# Nanobody replacements against LolA

The target is the outer membrane lipoprotein carrier protein LolA from Bacteroidaceae.

Target sequence: MKHIYLICLFIAASVFTYAGEDNRAKAILDQTAKAYREAGGINILFEGTQRGTLLLKGECFYLECGGVKSWFDGETQWSYVEENEEVTVSNPSPEELQSINPYALINSYTTLFNYQYGNRHAIKGKQGNEVILTPRRKSDIKSIVLFISDNYQPLHITINLVNGQVQEFRIVSYKTHQPYAETTFHFNPKQYPDAEVIDMR

Starting nanobody (both chains are numbered sequentially): QVQLVESGGGLVQAGGSLRLSCTASGRTFLILRVAWFRQAPGKEREFLATVGFLLGTTYYMDSVKGRFTISRDKGKNTVYLQMDSLKPEDTAVYYCTALLGGMGFRYYWGQGTQVTVSS

This is the structural model for those sequences.
Amino acid sequence: MKHIYLICLFIAASVFTYAGEDNRAKAILDQTAKAYREAGGINILFEGTQRGTLLLKGECFYLECGGVKSWFDGETQWSYVEENEEVTVSNPSPEELQSINPYALINSYTTLFNYQYGNRHAIKGKQGNEVILTPRRKSDIKSIVLFISDNYQPLHITINLVNGQVQEFRIVSYKTHQPYAETTFHFNPKQYPDAEVIDMR
Amino acid sequence: QVQLVESGGGLVQAGGSLRLSCTASGRTFLILRVAWFRQAPGKEREFLATVGFLLGTTYYMDSVKGRFTISRDKGKNTVYLQMDSLKPEDTAVYYCTALLGGMGFRYYWGQGTQVTVSS
């Protein structure tokens, strides 16, 4: 009786360990989302496939990358291309926000992606875990690998495309509790008086 | 680098149909969104329709809703604009534009294709 019960419990524990890897990825992503909500304004410097600056607060962002400045105030997105002196104005879909802003992805990953735990390792002396996201629907994305530190900061993002190409973003600097005003996340036409406005709303 | 090429323009009678194509070529990249615009002589660029690449969500301006259909070719970097029930007022140069990931989230533009709708 007790011997058979212990064998059955051991088999059930093995099944829960396998399912616990998916639950571990979920716990890491949920804690990363929580840490984001508590971080106040965030200033990120990144490099890799592209180099840039990303300012974040709540749903809002400002991105400076590749000769483009982009603002999102929670409803409207402006993208200013310096070379052309053009600003595109749009109301981005949730799909577009998740593709542009990695924290939009982390806050709503269950809509578009399956998730599983990857490997534990260190990047530049910071311990952390990999979480692997795979699209639920056919996509040009094969997988997204997030390296999330033990204090729940995403420090490395790898996007693997079905065509074999890889996009990589390494976080160089991550600063929290930045006191950004609402105007930080809004296009100011007085600063770009010659910009041609291309409205896609 | 990245090139967008429109094709399928031409002359058509009012009430007719045309299918425009937009093909992205060059370096491998992630397309996030494609939109169609048009510009008639002496007018500003007019936004017509857009499609997001992850979910396939579409949006149409009222001036073309029900007459124009945007679609993408599965597994290719090609987007189509099917234009039905064409009117002389649809005469313009038609442009595609694409939002590419990993490129600073900017829109890239094609050279345009002429559509002429005769009465």
């Amino acid at each position: 009786m007790k011997h058979i019960y212990l064998i059955c419990l051991f088999i059930a524990a093995s099944v829960f360990t396998y399912a616990g890897e998916d639950n571990r990825a979920k716990a890491i992503l949920d804690q990363t989302a929580k840490a984001y909500r508590e971080a106040g304004g965030i200033n990120i410097l990144f490099e890799g496939t592209q180099r840039g600056t990303l300012l974040l607060k709540g749903e809002c962002f400002y991105l400076e990358c590749g000769g483009v400045k982009s603002w999102f105030d929670g409803e409207t997105q402006w993208s200013y291309v310096e070379e052309n002196e053009e600003v595109t104005v749009s109301n981005p879909s949730p799909e577009e926000l998740q593709s542009i802003n990695p924290y939009a992805l982390i806050n709503s990953y269950t809509t578009l992606f399956n998730y599983q735990y990857g490997n534990r390792h260190a990047i530049k002396g910071k311990q952390g875990n990999e979480v692997i996201l795979t699209p639920r629907r056919k996509s040009d994305i094969k997988s997204i690998v997030l390296f999330i530190s033990d204090n729940y900061q995403p420090l490395h993002i790898t996007i693997n495309l079905v065509n074999g190409q890889v996009q990589e973003f390494r976080i160089v600097s991550y600063k929290t509790h930045q006191p950004y005003a609402e105007t930080t996340f809004h296009f100011n036409p007085k600063q770009y008086p010659d910009a041609e406005v291309i409205d896609m709303r | 680098q990245v090139q967008l090429v429109e094709s399928g323009g031409g002359l058509v009678q009012a009430g007719g149909s045309l299918r425009l194509s937009c093909t992205a070529s060059g370096r491998t990249f992630l397309i996030l969104r494609v939109a169609w615009f048009r510009q008639a002589p002496g007018k500003e660029r007019e936004f017509l329709a857009t499609v997001g690449f992850l979910l396939g969500t579409t949006y149409y301006m009222d001036s073309v809703k029900g007459r124009f259909t945007i679609s993408r070719d599965k597994g290719k970097n090609t987007v189509y604009l099917q234009m039905d029930s064409l009117k002389p007022e649809d005469t313009a140069v038609y442009y595609c534009t694409a939002l590419l990931g990993g490129m600073g989230f900017r829109y890239y533009w094609g050279q345009g294709t002429q559509v002429t709708v005769s009465s």

Every effect described here rests on how a predicted structure's interface scores, so structures and outcomes alike are computed, not measured.

## G56->A + Y107->S

Q: How do an alanine in binder CDR2 and a serine in CDR3 compare with the starting design, our first reference?

A: The modelled interaction gets weaker. Binder Y107 lies against target T88 and M200, whereas serine only grazes T88 and its neighbours. Position 56 contributes little either way, although the nearby CDR2 backbone loses hydrogen bonds to target E95. Removing the ring plausibly costs useful packing.

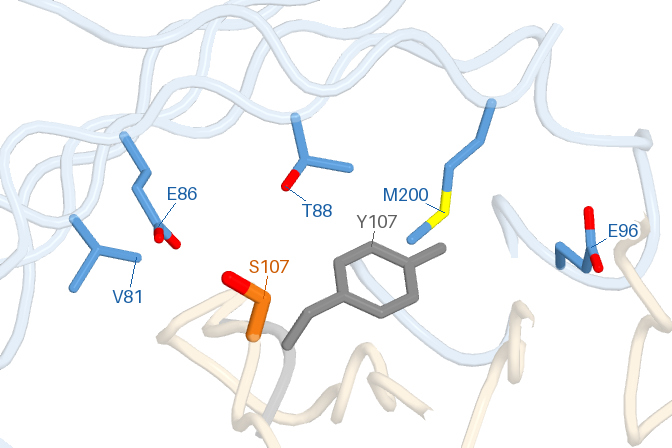
Y107->S near target T88 and M200, with the old side chain gray, the new one orange and target residues blue. Throughout, dashed lines are the polar contacts of just the one model drawn; the text follows the consensus of the predictions, so the two can differ.

## L55->A + R106->I

Q: What follows from these replacements in binder CDR2 and CDR3?

A: Predicted binding is weaker. Alanine gives up L55's backbone hydrogen bond to target E95 and its packing with E95 and L112. Isoleucine still reaches target V68, but loses R106's contact with V81 and cannot form its salt bridge to E83. Either loss could be responsible.

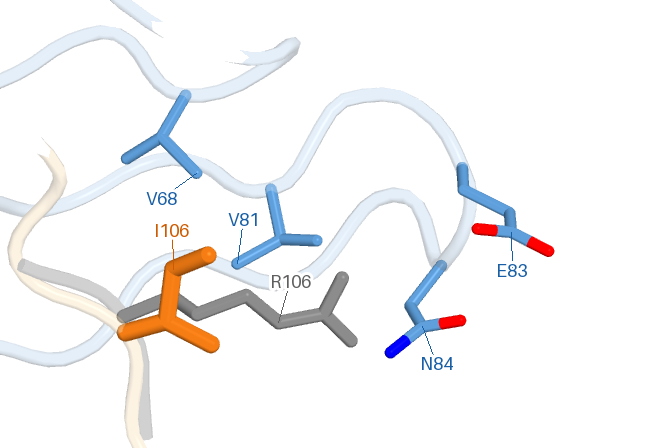
R106->I beside target V68, V81 and E83.

## F53->I + F105->I

Q: What happens when phenylalanines in binder CDR2 and CDR3 both become isoleucine?

A: The pair is predicted to be harmless, and the reference stays. Position 53 loses its backbone hydrogen bond to target E95. I105 keeps the contacts with target L63 and I100 and adds F61 and S70, so this greasy patch apparently does not require a ring.

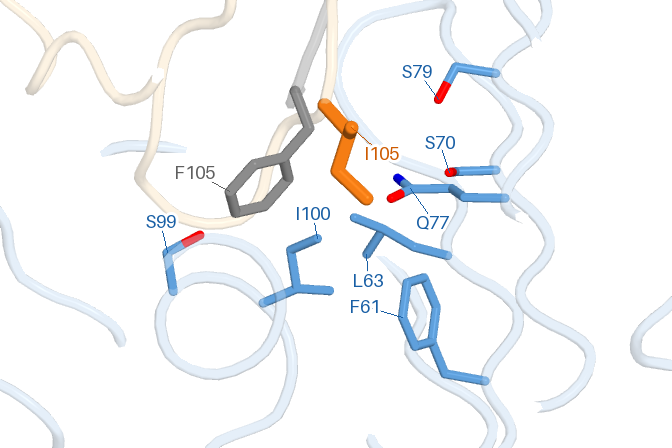
F105->I among target F61, L63, S70 and I100.

## L54->H + Y107->R

Q: How does the binder fare with histidine in CDR2 and arginine in CDR3?

A: This candidate scores below the reference. Histidine leaves L54's partners, target E95 and L112, for K138 and S139, hydrogen bonding to the K138 backbone. Binder R72 also loses its salt bridge to target D140. Arginine retains tyrosine's contacts with target T88 and M200, though a charged group may suit them less.

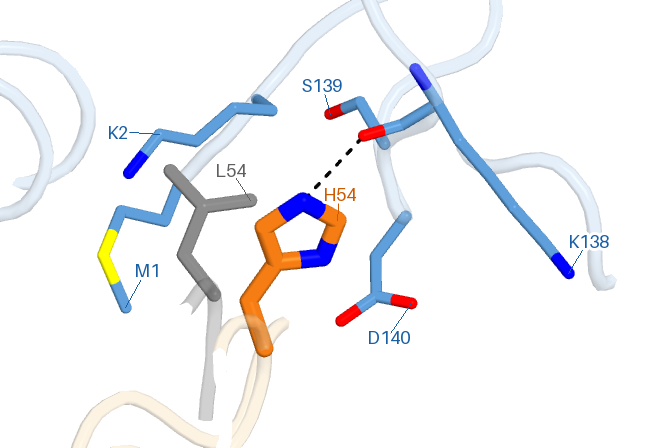
L54->H near target K138 and S139, with the old binder overlaid on the new pose.

## L99->V + G102->S

Q: What do these two small changes in binder CDR3 do?

A: Predicted binding is about the same, so neither is kept. The shorter valine no longer reaches target E96. Serine trades glycine's backbone hydrogen bond to target Q50 for a hydrogen bond to Q167 and contact with F169. Gains and losses may cancel.

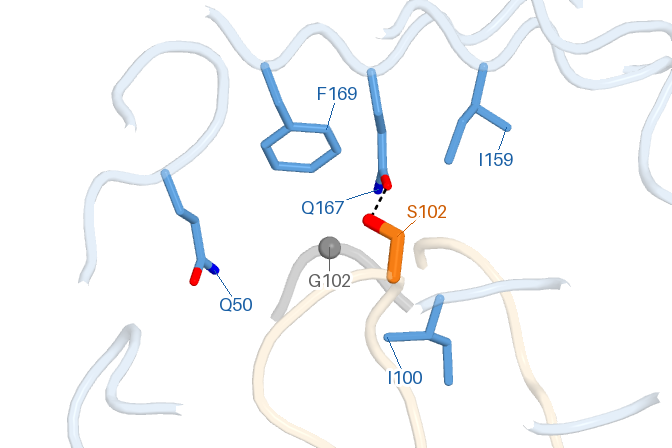
G102->S with target Q50, Q167 and F169.

## R33->F + F105->Q

Q: What if binder CDR1 gains a ring while CDR3 loses one?

A: The combination is predicted to be harmful. F33 touches target E96 and M200, but lacks the charge for R33's salt bridge to E96. Glutamine at 105 keeps target I100 and loses L63. The broken charge pair is a likely cost, though its share is not isolated.

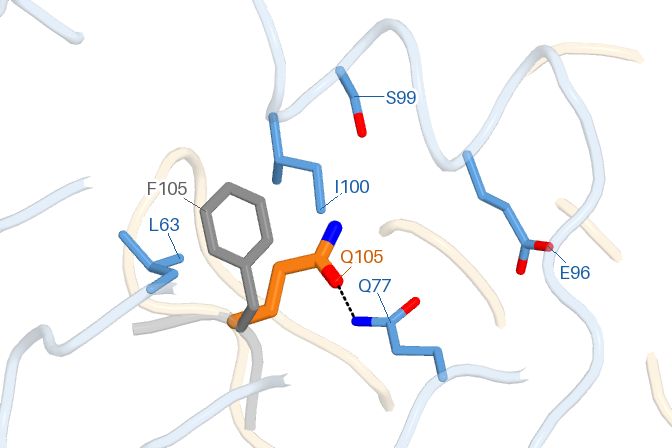
F105->Q near target L63 and I100.

## G56->L + G104->R

Q: What comes of giving large side chains to glycines in binder CDR2 and CDR3?

A: The candidate scores level with the reference and is set aside. L56 finds no lasting partner, and R104, like glycine, only brushes target Q50 and V68. Tolerance of leucine at 56 suggests that Y107->S was the costly half of the first candidate.

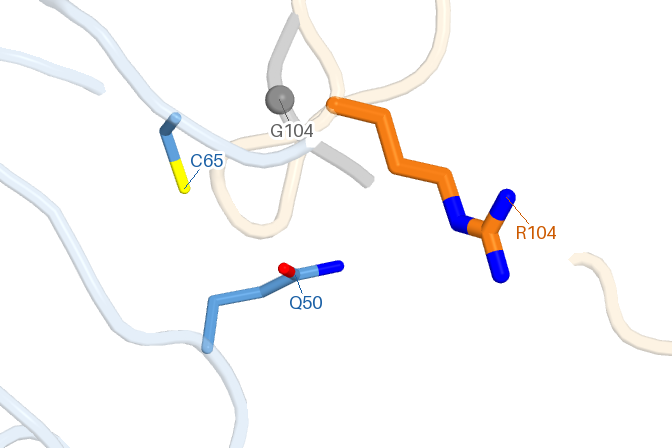
G104->R beside target Q50 and C65.

## A35->L + G52->S

Q: How does the model respond to enlarging these small residues in binder CDR1 and CDR2?

A: The modelled interaction gets much weaker, with no reliable placement of the binder. In the reference, A35 just grazes target M200, and G52 target E95. Such light contacts do not explain the collapse; crowding within the nanobody is one possibility.

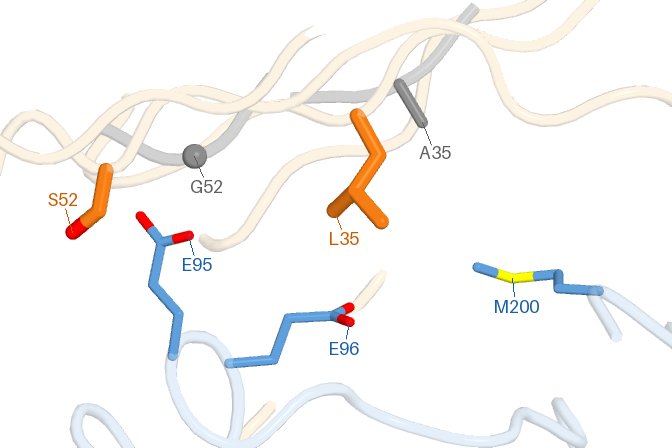
A35->L + G52->S, shown with target E95, E96 and M200.

## L32->N + G52->R

Q: What about asparagine in binder CDR1 with arginine in CDR2?

A: These prove harmless in the prediction, though the pose shifts and the reference stands. Asparagine loses L32's packing on target S99. R52 hydrogen bonds to target S93, while binder L54 and L55 lose their backbone bonds to E95. Since position 52 accepts arginine, A35->L becomes the likelier cause of the previous collapse.

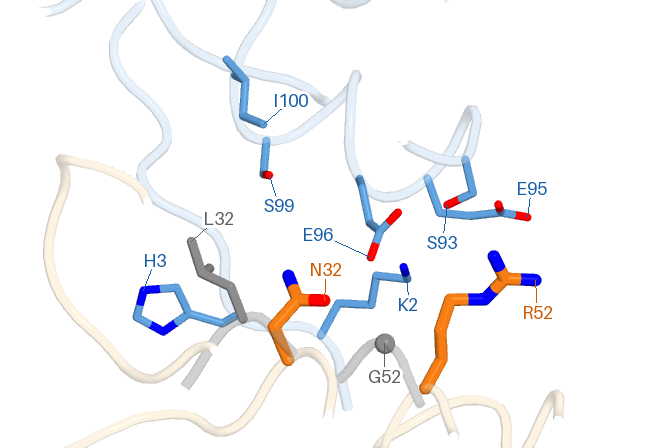
L32->N + G52->R near target S93, E95 and S99.

## T28->I + F29->D

Q: What is the effect of isoleucine and aspartate side by side in binder CDR1?

A: Predicted binding weakens. Both original residues hydrogen bond through their backbones to target Q165, and both bonds disappear. Binder L30 also loses target L161. Aspartate's charge may be unwelcome beside that hydrophobic residue.

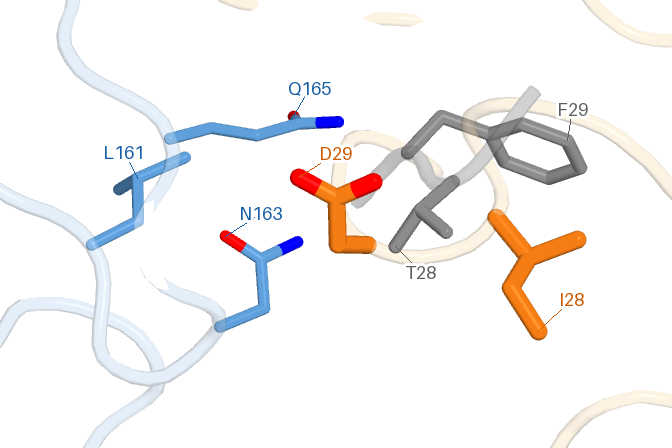
T28->I + F29->D near target L161, N163 and Q165, with the old binder overlaid on the new pose.

## T28->H + F29->A

Q: And if the same binder positions take histidine and alanine?

A: The modelled interaction is essentially unchanged, and so is the reference. H28 preserves the backbone hydrogen bond to target Q165, while A29 loses its own and makes only glancing contact. The bond from 28 may therefore matter more than the ring at 29.

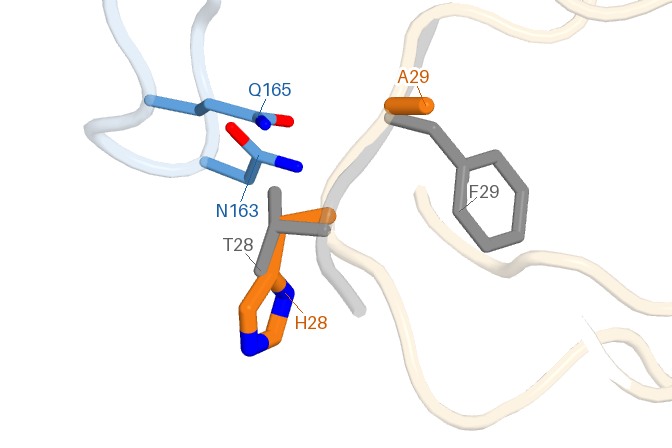
T28->H + F29->A beside target N163 and Q165.

## L55->R + R106->L

Q: What happens when a binder CDR2 leucine and a CDR3 arginine trade identities?

A: The result scores far below the reference, and the model cannot place the binder with confidence. New contacts are therefore unknown. The replacements remove L55, which packs against target E95 and L112, and R106, which pairs with target E83. These positions have again changed together, so their effects remain entangled.

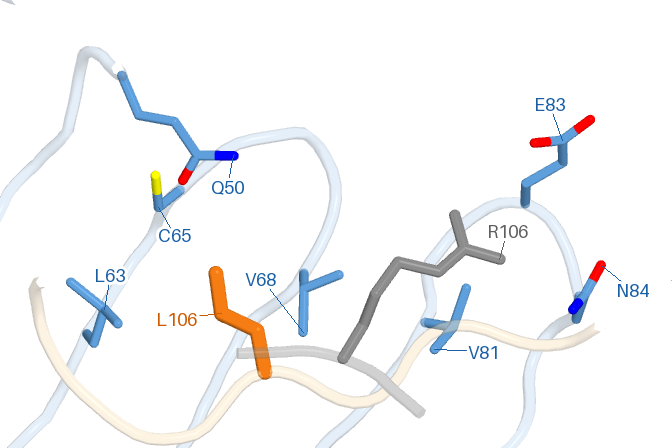
R106->L with target V68, V81 and E83.

## L54->E + G104->L

Q: How do glutamate in binder CDR2 and leucine in CDR3 perform?

A: Predicted binding is stronger, and this candidate becomes the reference. L104 packs against target Q50, which glycine only skimmed. E54 gives up target E95 and L112 and lightly touches K138, an opposite charge. Binder F29 gains hydrophobic contacts with target I159 and L161, but similar gains accompanied L54->H + Y107->R, so the contacts give no clear explanation.

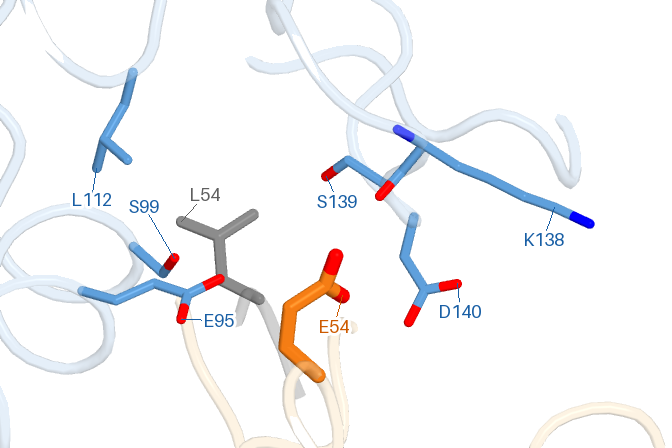
L54->E among target E95, L112 and K138.

## L104->N + F105->I

Q: Starting from that reference, what do asparagine and isoleucine do in binder CDR3?

A: They are predicted to be harmless, and are not carried forward. N104 replaces packing on target Q50 with a hydrogen bond. I105 keeps target I100 and the backbone bond to S79, adding F61, L63 and a backbone bond to S70. Binder F29, L32 and M103 each lose a contact, perhaps offsetting this.

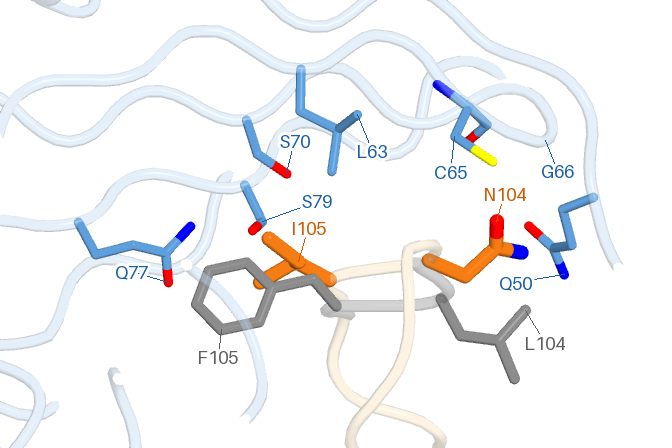
L104->N + F105->I near target Q50, L63, S70 and S79.

## L104->G + F105->G

Q: What if both of these binder CDR3 positions become glycine?

A: The modelled interaction gets stronger, giving a new reference that retains E54. Leucine's packing on target Q50 and phenylalanine's on Q77 and I100 are gone. Instead, the G104 backbone hydrogen bonds to target S70, Q77 and I100, while G105 keeps the bond to S79. Binder M103 gains target Q50 and C65. Without side chains, the loop can probably settle closer to the target's strands.

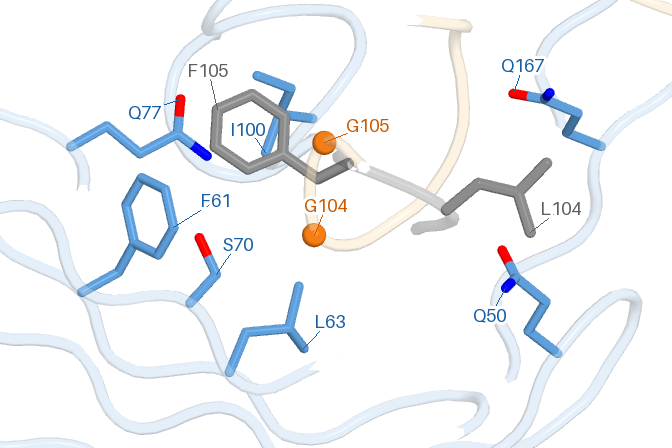
L104->G + F105->G with target Q50, S70, Q77 and I100.

## F29->M + G104->A

Q: How does methionine in binder CDR1, with alanine in CDR3, compare?

A: Predicted binding holds steady, and the reference remains. Like phenylalanine in this reference, M29 hardly engages target Q165. A104 packs on target V68 and keeps the backbone bond to S70, but loses those to Q77 and I100. There seems to be room for a methyl group, without net benefit.

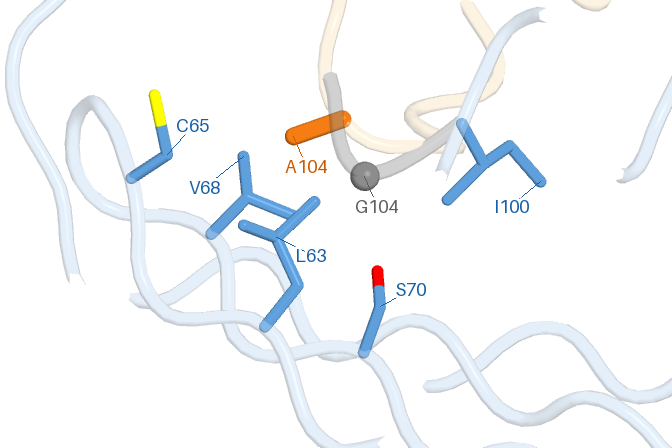
G104->A beside target V68, S70 and I100.

## F29->H + Y59->T

Q: What results from histidine in binder CDR1 and threonine in CDR2?

A: The pair scores below the reference. H29 gains hydrogen bonds to target N163 and Q165, but binder T28 loses its backbone bond to Q165. Threonine loses Y59's packing against target R201, and binder K74 loses a salt bridge to target D140. The new bonds apparently do not cover these losses.

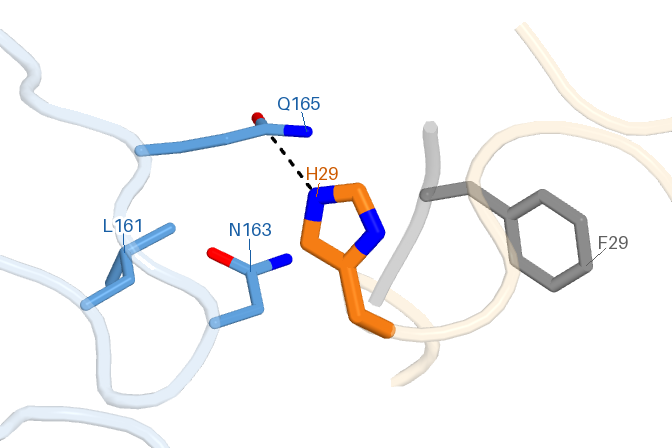
F29->H near target N163 and Q165, with the old binder overlaid on the new pose.

## F29->Q + G101->P

Q: What do glutamine in binder CDR1 and proline in CDR3 bring?

A: Together they are predicted to be helpful, and both are kept. P101 packs against target L161, where glycine only brushed S99 and Q167. Q29 scarcely touches the target, but binder T28 moves its backbone bond from target Q165 to N163, and binder L30 gains V162 and N163. Proline may add hydrophobic contact and stiffen the loop, though neither replacement was tested alone.

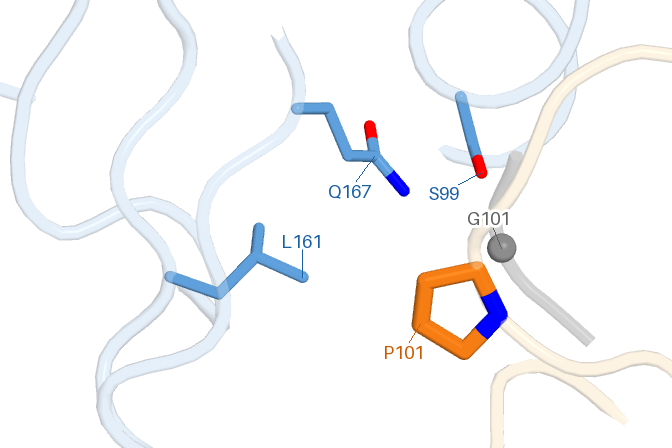
G101->P with target S99, L161 and Q167.

## The resulting design

The best design carries F29->Q + L54->E + G101->P + F105->G, with position 104 back at glycine. It scores far above the start, and its interface is predicted with confidence.

Final sequence: QVQLVESGGGLVQAGGSLRLSCTASGRTQLILRVAWFRQAPGKEREFLATVGFELGTTYYMDSVKGRFTISRDKGKNTVYLQMDSLKPEDTAVYYCTALLPGMGGRYYWGQGTQVTVSS

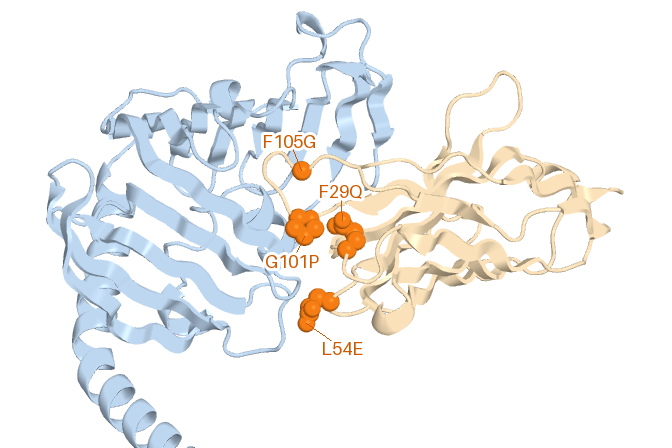
The final complex, with the target pale blue, the binder pale orange and side chains that differ from the start as orange spheres.

## What LolA wants from a binder

The predictions favor a close-fitting CDR3. Binder P101 meets target L161, M103 sits among target F46, L63, P102 and F169, and small residues at 104 and 105 offer backbone hydrogen bonds to target S70 and S79.

They also favor positive charges facing the target's acids: binder R33 with E96, R106 with E83, and framework R45 with E86 and E196. Binder aromatics F37, F47, Y107 and W109 cover the target's I198 and M200 patch, and Y59 rests on target R201. In CDR1, the T28 backbone and hydrophobic L30 hold the target segment from L161 to N163. Binder position 29 accepts several uncharged side chains, and 56 appears permissive. E54 ends up near like charges, target E95 and D140, so it is no evidence that an acid is ideal there.

The predictions argue against removing R33, Y59 or Y107, changing L55 and R106 together, pairing I28 with D29, or enlarging A35. Every candidate combined two replacements, so advice about single positions remains inference.